Designing a Minibinder for DNA-Binding Protein HU

A lone phenylalanine was the only aromatic residue in the binding site on the target, the DNA-binding protein HU from the Terrabacteria group. Around it lay a mostly helical surface of aliphatic, polar and charged side chains. The binder was a helical protein of 69 residues. Structures and outcomes alike were computed rather than measured, with each effect resting on a model's rating of the predicted interface.

Target sequence: MNKAEIITAIADELMLTKRSVEEIINLFCDTVIETLAKGEEVKLTGFGTFQTRERKERRGVSPQTGAEIVIPSGRTIVFKPSKLLKEKVQ

Starting binder sequence: SDEERRRRRIEAVAELIILLALASDKGKERAFRIWKRVMREAGFPVEADDDEFRAWFEEELERARRRGQ

Folding the sequences together gives this model.
């Protein structure tokens, strides 16, 4: 199921326009992005938690040249499902 | 009934938009526009002008803030 199909299903269920449903979904996604960019988590009780995890700078070896390279620091985005979500999907 | 079930779901969507507005200062004005459109589409009282819709939206924000404490 893709985004367009989800939008159609919700719009039909609620008798709202697809435009309004799409705008709600985009606002939700943008809010999650903004919150994670600040280093904060998004907890959806009963569903799961979106969070970031720091990846530290480290050194590696080029497989092509054998020379030392620097692998820069960054963030990884992690989703941790709630217990309820894991149980319902079982 | 089907109508009652849909009304409750629309109220839940409206509340979600309020909570998203609280989560982001940059998103508050965008949230207001979406919320207003949803309320009009759902058939809530439609004689309100934009100032009246904004006062209602702000009241819902304040109510949600109190519940988050």
């Amino acid at each position: 199921m893709n985004k367009a199909e989800i939008i159609t299903a919700i719009a039909d269920e609620l008798m709202l326009t697809k435009r309004s449903v799409e705008e709600i979904i985009n606002l939700f996604c943008d809010t999650v992005i903004e919150t994670l960019a600040k280093g904060e988590e998004v907890k959806l009780t009963g569903f799961g938690t979106f969070q970031t995890r720091e990846r530290k700078e480290r050194r590696g070896v080029s497989p092509q040249t054998g020379a030392e390279i620097v692998i820069p620091s960054g963030r990884t985005i992690v989703f941790k499902p709630s217990k309820l979500l894991k149980e319902k999907v079982q | 009934s089907d109508e009652e079930r849909r009304r409750r779901r629309i109220e839940a969507v409206a509340e979600l938009i309020i909570l998203l507005a609280l989560a982001s200062d940059k998103g508050k004005e965008r949230a207001f526009r979406i919320w207003k459109r949803v309320m009009r589409e759902a058939g809530f009282p439609v004689e309100a002008d934009d100032d009246e819709f904004r006062a209602w939206f702000e009241e819902e924000l304040e109510r949600a803030r109190r519940r988050g404490q």

The binder began with its first two helices against the site. Each trial altered the working design, the best binder up to that point, and was compared with it.

Trial 1. Changing glycine 27 to phenylalanine, in helix 2, gave a better predicted binder. The glycine had made no steady contact, whereas the ring lay against the target's Leu27, Asp30, Thr31 and Glu34. Covering this surface probably outweighed two losses, the hydrogen bond from binder Ser24 to target Glu34 and the packing of binder Val38 on target Leu16. The substitution was kept.

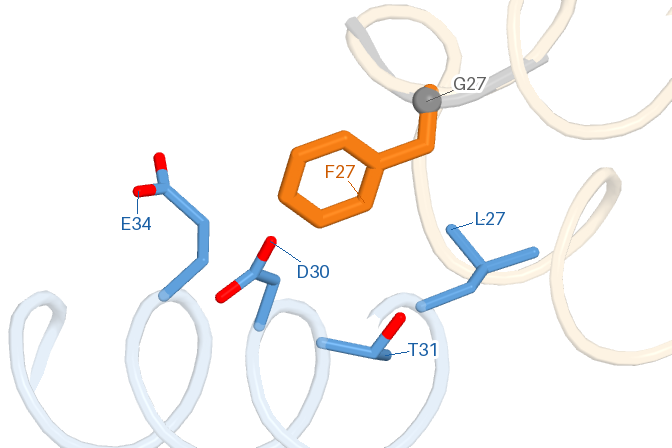
Glycine 27 to phenylalanine, with the old side chain gray, the new one orange, and target Leu27, Asp30, Thr31 and Glu34 blue. Only one of the repeated predictions is pictured each time, with dashes for its possible hydrogen bonds; the description keeps to bonds found in a majority of the models.

Trial 2. Leucine 20 to methionine and alanine 23 to threonine, both in helix 1, together outperformed the working design in silico. Methionine preserved the leucine's contacts with target Leu27, Phe28 and Thr31. Threonine packed against target Thr31, which alanine had only grazed, and its backbone hydrogen-bonded to target Lys38. Binder Arg6 also gained hydrogen bonds to the target backbone at Leu14 and Met15. Both substitutions were carried forward, their separate contributions unknown.

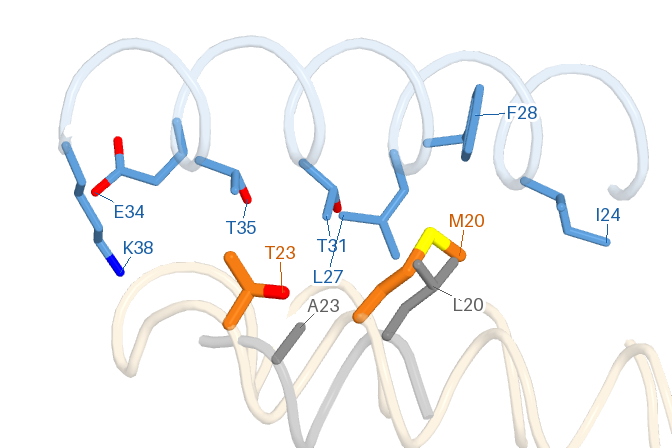
Leucine 20 to methionine and alanine 23 to threonine, with target Leu27, Phe28, Thr31 and Lys38.

Trial 3. Valine 13 to tyrosine, arginine 30 to asparagine and arginine 37 to tyrosine produced a far poorer predicted binder, which could not be placed reliably on the target. The two helix 2 arginines had formed salt bridges with target Asp30 and Glu23, respectively. Either lost charge, or the added bulk at position 13, could have contributed.

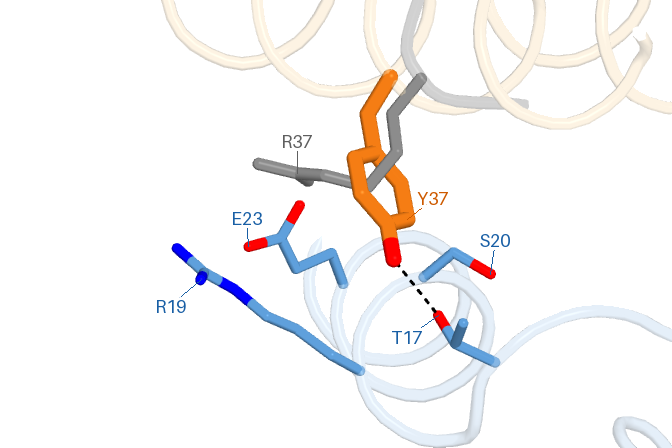
Arginine 37 to tyrosine, with target Thr17, Arg19, Ser20 and Glu23.

Trial 4. Arginine 9 to methionine, in helix 1, left the score essentially unchanged and was not adopted. Methionine still packed on target Leu14 but gave up the salt bridge to target Glu13, suggesting that this ion pair added little.

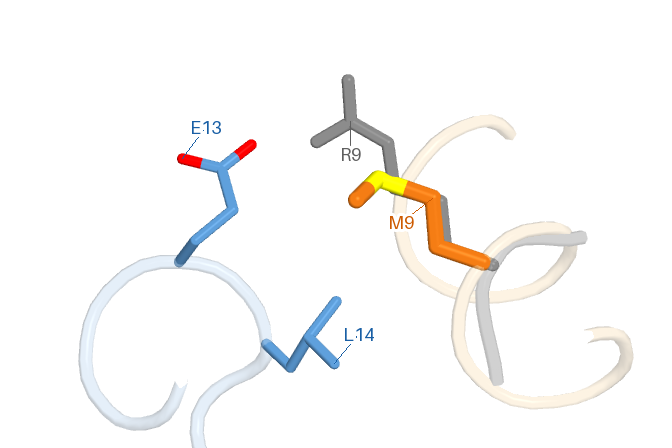
Arginine 9 to methionine, with target Glu13 and Leu14.

Trial 5. Combining arginine 9 to histidine, arginine 37 to glutamate and glutamate 41 to isoleucine was inferior by the score. Binder Glu41, in helix 2, had hydrogen-bonded to target Thr17 and Ser20, while isoleucine merely packed on target Leu16. The new Glu37 took over those polar partners, and binder Arg33 paired with target Glu23. His9 lacked the bridge to target Glu13. No single cause could be assigned.

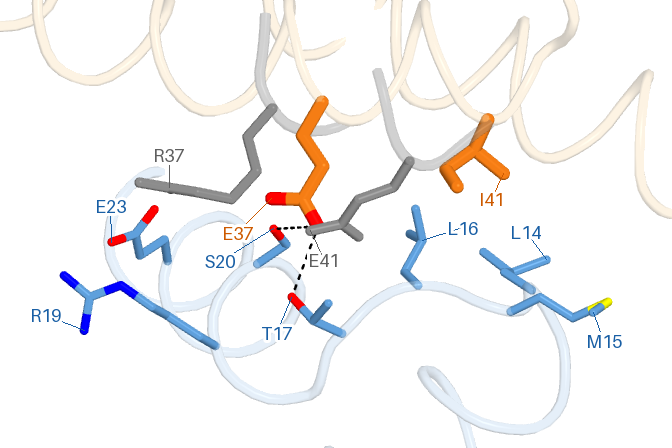
Glutamate 41 to isoleucine and arginine 37 to glutamate, with target Leu16, Thr17, Ser20 and Glu23.

Trial 6. With threonine 23 to alanine and arginine 37 to glutamine, predicted binding held level, and the working design stood. Ala23 lost the packing on target Thr31 but kept the backbone bond to target Lys38. Glutamine gave up both the bridge to target Glu23 and an unfavorable approach to the positive target Arg19, effects that may have canceled.

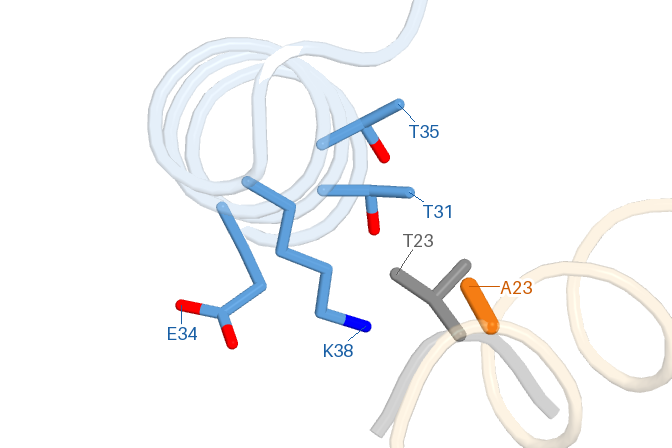
Threonine 23 to alanine, with target Thr31, Glu34, Thr35 and Lys38.

Trial 7. Glutamate 47 to glycine, in a loop, and glutamate 59 to arginine, in helix 3, made no appreciable difference in silico and were set aside. Neither position had a steady target contact before or after.

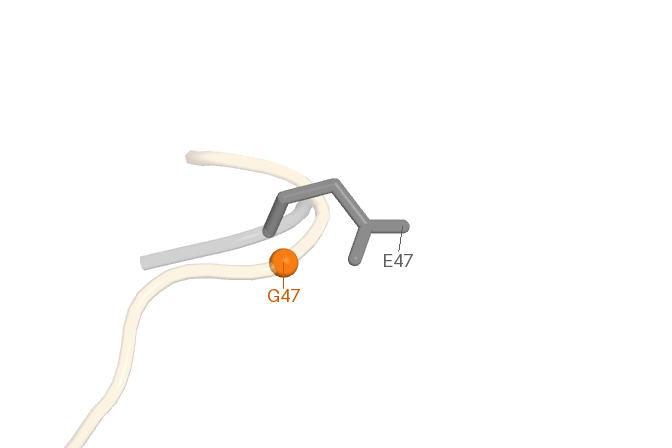
Glutamate 47 to glycine, with no target residue near enough to be drawn.

Trial 8. Isoleucine 10 to leucine, methionine 20 to arginine and valine 38 to threonine underperformed badly in silico, yielding no trustworthy complex. Binder Ile10 and Val38 had both rested on target Leu16. Placing a charge where Met20 had met the nonpolar target Leu27 and Phe28 was a plausible cause, though it was not tested alone.

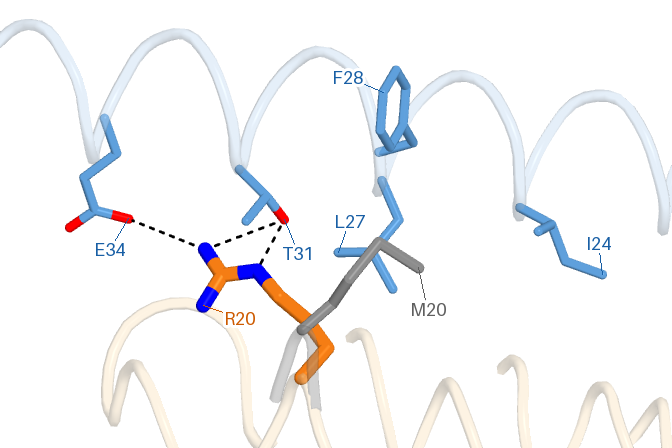
Methionine 20 to arginine, with target Ile24, Leu27, Phe28 and Thr31.

Trial 9. Isoleucine 34 to arginine, in helix 2, was far inferior by the score, and the model no longer settled on a binding arrangement. Isoleucine had packed against target Glu23 and Leu27. Although arginine might seem a natural partner for the glutamate, this position apparently needed compact, nonpolar packing instead.

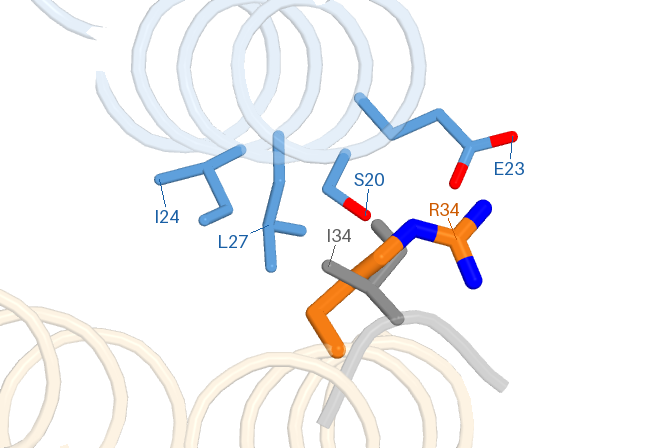
Isoleucine 34 to arginine, with target Ser20, Glu23, Ile24 and Leu27.

Trial 10. Isoleucine 34 to leucine, valine 38 to histidine and glutamate 41 to serine gave a much poorer predicted binder with no dependable placement. Three successive turns of helix 2 had changed at once: the first had contacted target Glu23 and Leu27, the second Leu16, and the third Thr17 and Ser20. Whether leucine alone could replace Ile34 remained open.

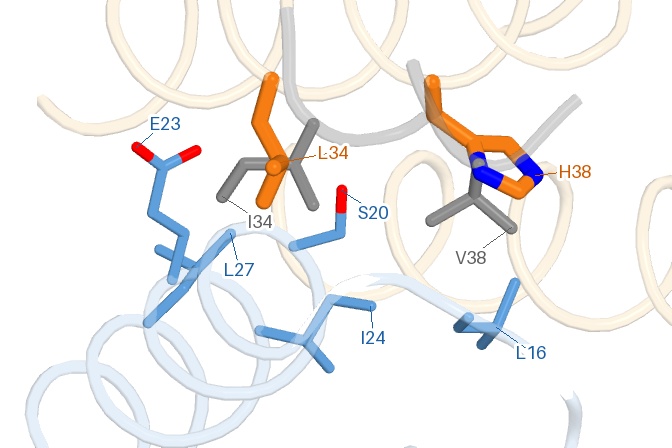
Isoleucine 34 to leucine and valine 38 to histidine, with target Leu16, Glu23, Ile24 and Leu27.

Trial 11. Tryptophan 35 to tyrosine was neutral by the score and was not retained. Although the position lay in helix 2, neither ring made steady contact with the target.

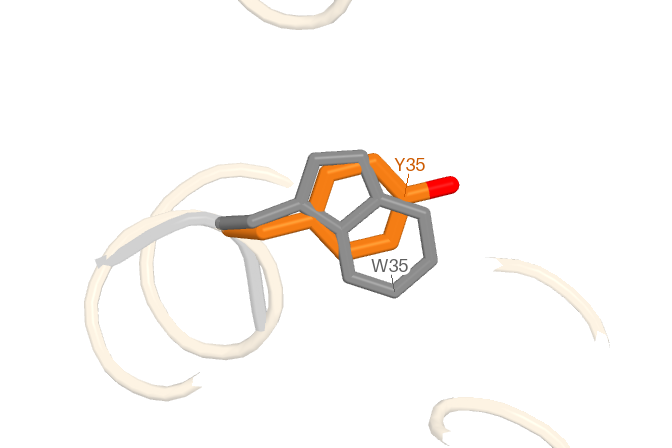
Tryptophan 35 to tyrosine, with no target residue within drawing range.

Trial 12. Glutamate 41 to leucine made a far poorer predicted binder. Leucine packed on target Leu16, but the hydrogen bonds to target Ser20 and to Thr17, including its backbone, disappeared, and binder Ile10 lost contact with Leu16. This polar spot seemed to need a hydrogen-bond acceptor. The milder decline in trial 5 may have reflected Glu37 filling that role.

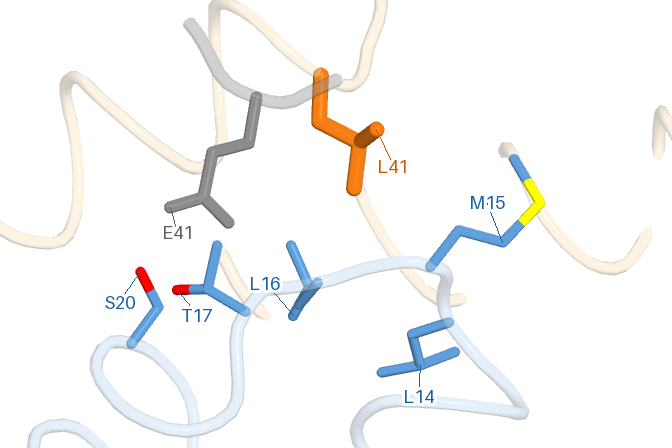
Glutamate 41 to leucine, with target Leu16, Thr17 and Ser20.

Trial 13. Valine 13 to tyrosine, this time alone, underperformed in silico. Valine, in helix 1, had only brushed target Leu14 and Ile24. Tyrosine packed on Leu14, but binder Ile10 came away from target Leu16, so the larger ring probably disturbed its neighbor's fit.

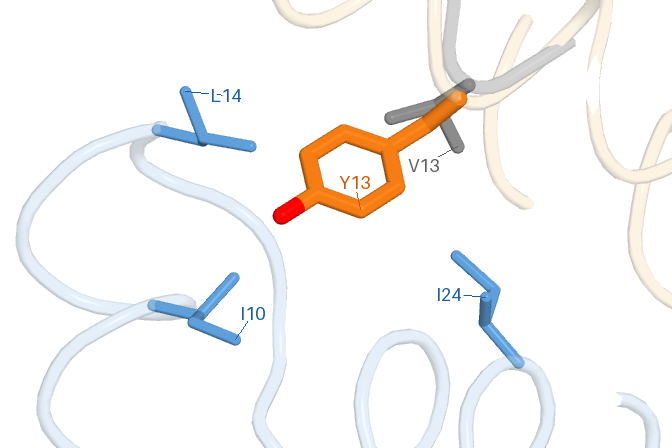
Valine 13 to tyrosine, with target Ile10, Leu14 and Ile24.

Trial 14. Threonine 23 to tyrosine with isoleucine 34 to lysine was greatly inferior by the score, leaving the binder's position uncertain. Lysine, like arginine in trial 9, put a charge where isoleucine had packed on target Leu27. That may have sufficed, so the effect of tyrosine beside target Thr31 could not be judged.

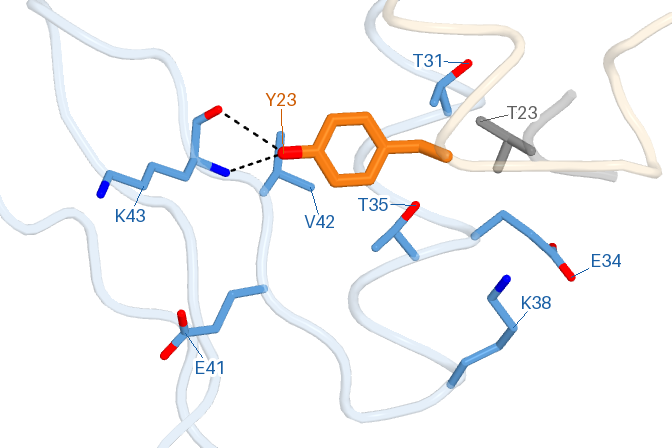
Threonine 23 to tyrosine, with target Thr31, Glu34, Thr35 and Lys38.

Trial 15. Arginine 9 to lysine, methionine 20 to alanine and serine 24 to valine roughly matched the working design in silico and did not replace it. Lysine preserved the contacts with target Glu13 and Leu14. Ala20 no longer reached target Phe28, while Val24, in the loop after helix 1, packed on target Glu34, as did binder Lys26. Gains and losses may have balanced.

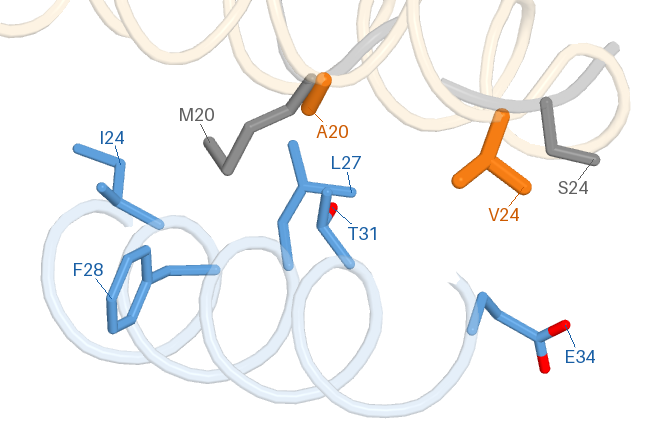
Methionine 20 to alanine and serine 24 to valine, with target Leu27, Phe28, Thr31 and Glu34.

Trial 16. Threonine 23 to alanine with arginine 37 to serine gave neither a better nor a poorer predicted binder, and the pair was dropped. Ala23 only skimmed target Thr31 and Lys38, and Ser37 lost the bridge to target Glu23 along with the approach to Arg19. As in trial 6, binder Arg37 appeared replaceable.

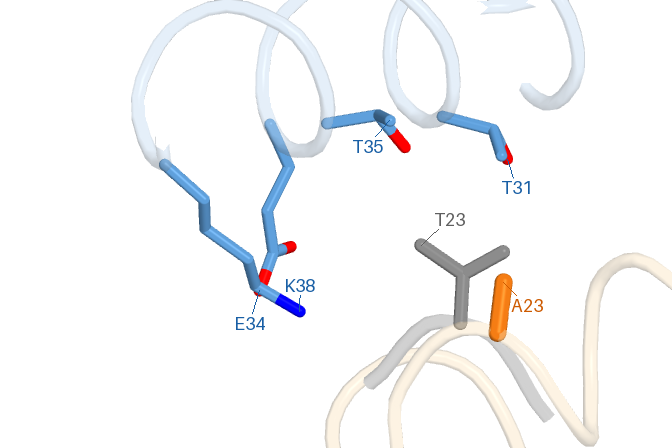
Threonine 23 to alanine, with target Thr31, Glu34 and Lys38.

Trial 17. Arginine 9 to lysine, threonine 23 to alanine and serine 24 to valine proved superior by the score, and all were kept. Lys9 maintained the bridge to target Glu13, and Ala23 the backbone bond to target Lys38. Whereas serine had scarcely reached target Glu34, valine packed on both it and Thr31, and binder Lys26 also met Glu34. Unlike in trial 15, Met20 remained. Added nonpolar contact was a plausible explanation, but no substitution was isolated.

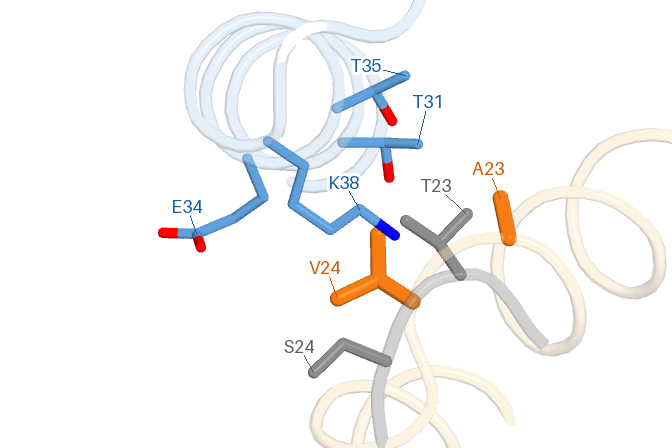
Threonine 23 to alanine and serine 24 to valine, with target Thr31, Glu34, Thr35 and Lys38.

Trial 18. Lysine 28 to leucine with arginine 37 to glutamine underperformed severely in silico, and no credible complex emerged. Gln37 had been tolerated in trial 6, in a somewhat different sequence, which cast suspicion on the helix 2 leucine. Yet binder Lys28 had made no steady target contact, so the contacts did not explain the result.

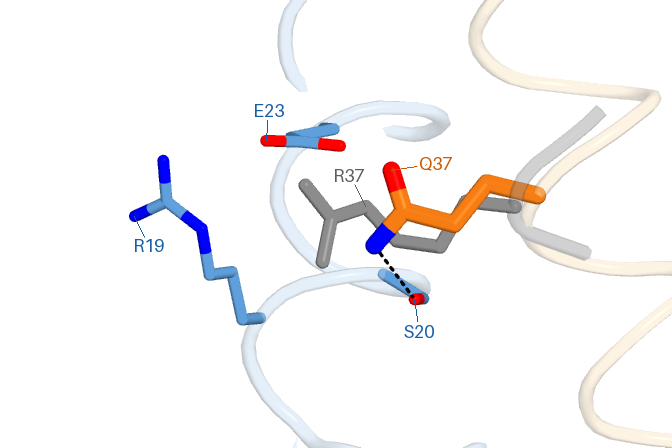
Arginine 37 to glutamine, with target Arg19, Ser20 and Glu23.

The best design came from trial 17. It was a far better predicted binder than the start, with a confidently modelled interface, and differed from it by Lys9, Met20, Val24 and Phe27.

Final binder sequence: SDEERRRRKIEAVAELIILMALAVDKFKERAFRIWKRVMREAGFPVEADDDEFRAWFEEELERARRRGQ

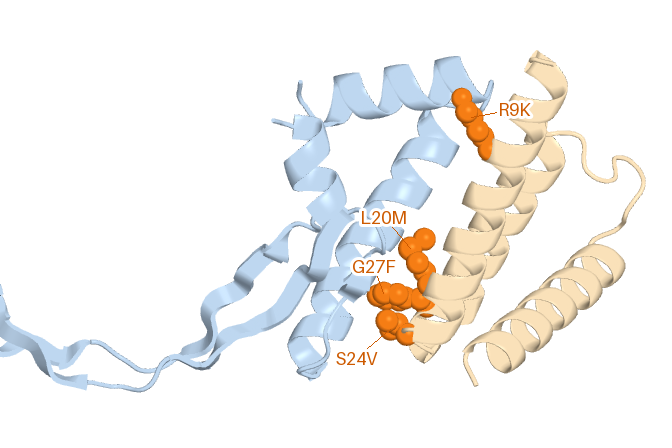
The final complex, with the target pale blue, the binder pale orange, and side chains that differ from the start as orange spheres.

The predictions favored nonpolar cover over target Leu27, Phe28 and Thr31, supplied by an aromatic ring at binder position 27, methionine at 20 and isoleucine at 34, with valine at 24 extending toward target Glu34. Binder Ile10, Ile17 and Val38 covered target Leu14, Leu16 and Ile24, while target Thr17 and Ser20 called for a hydrogen-bond acceptor, provided by binder Glu41. Binder Arg6 bonded to the target backbone, and Lys26 and Arg30 paired with target Glu34 and Asp30, though none was tested singly. The salt bridges from binder positions 9 and 37 appeared dispensable.

The predictions disfavored a positive charge at binder position 34, a bulky ring at 13 and a nonpolar side chain at 41. Less certainly, since each came with other substitutions, they also argued against arginine at 20 and leucine at 28.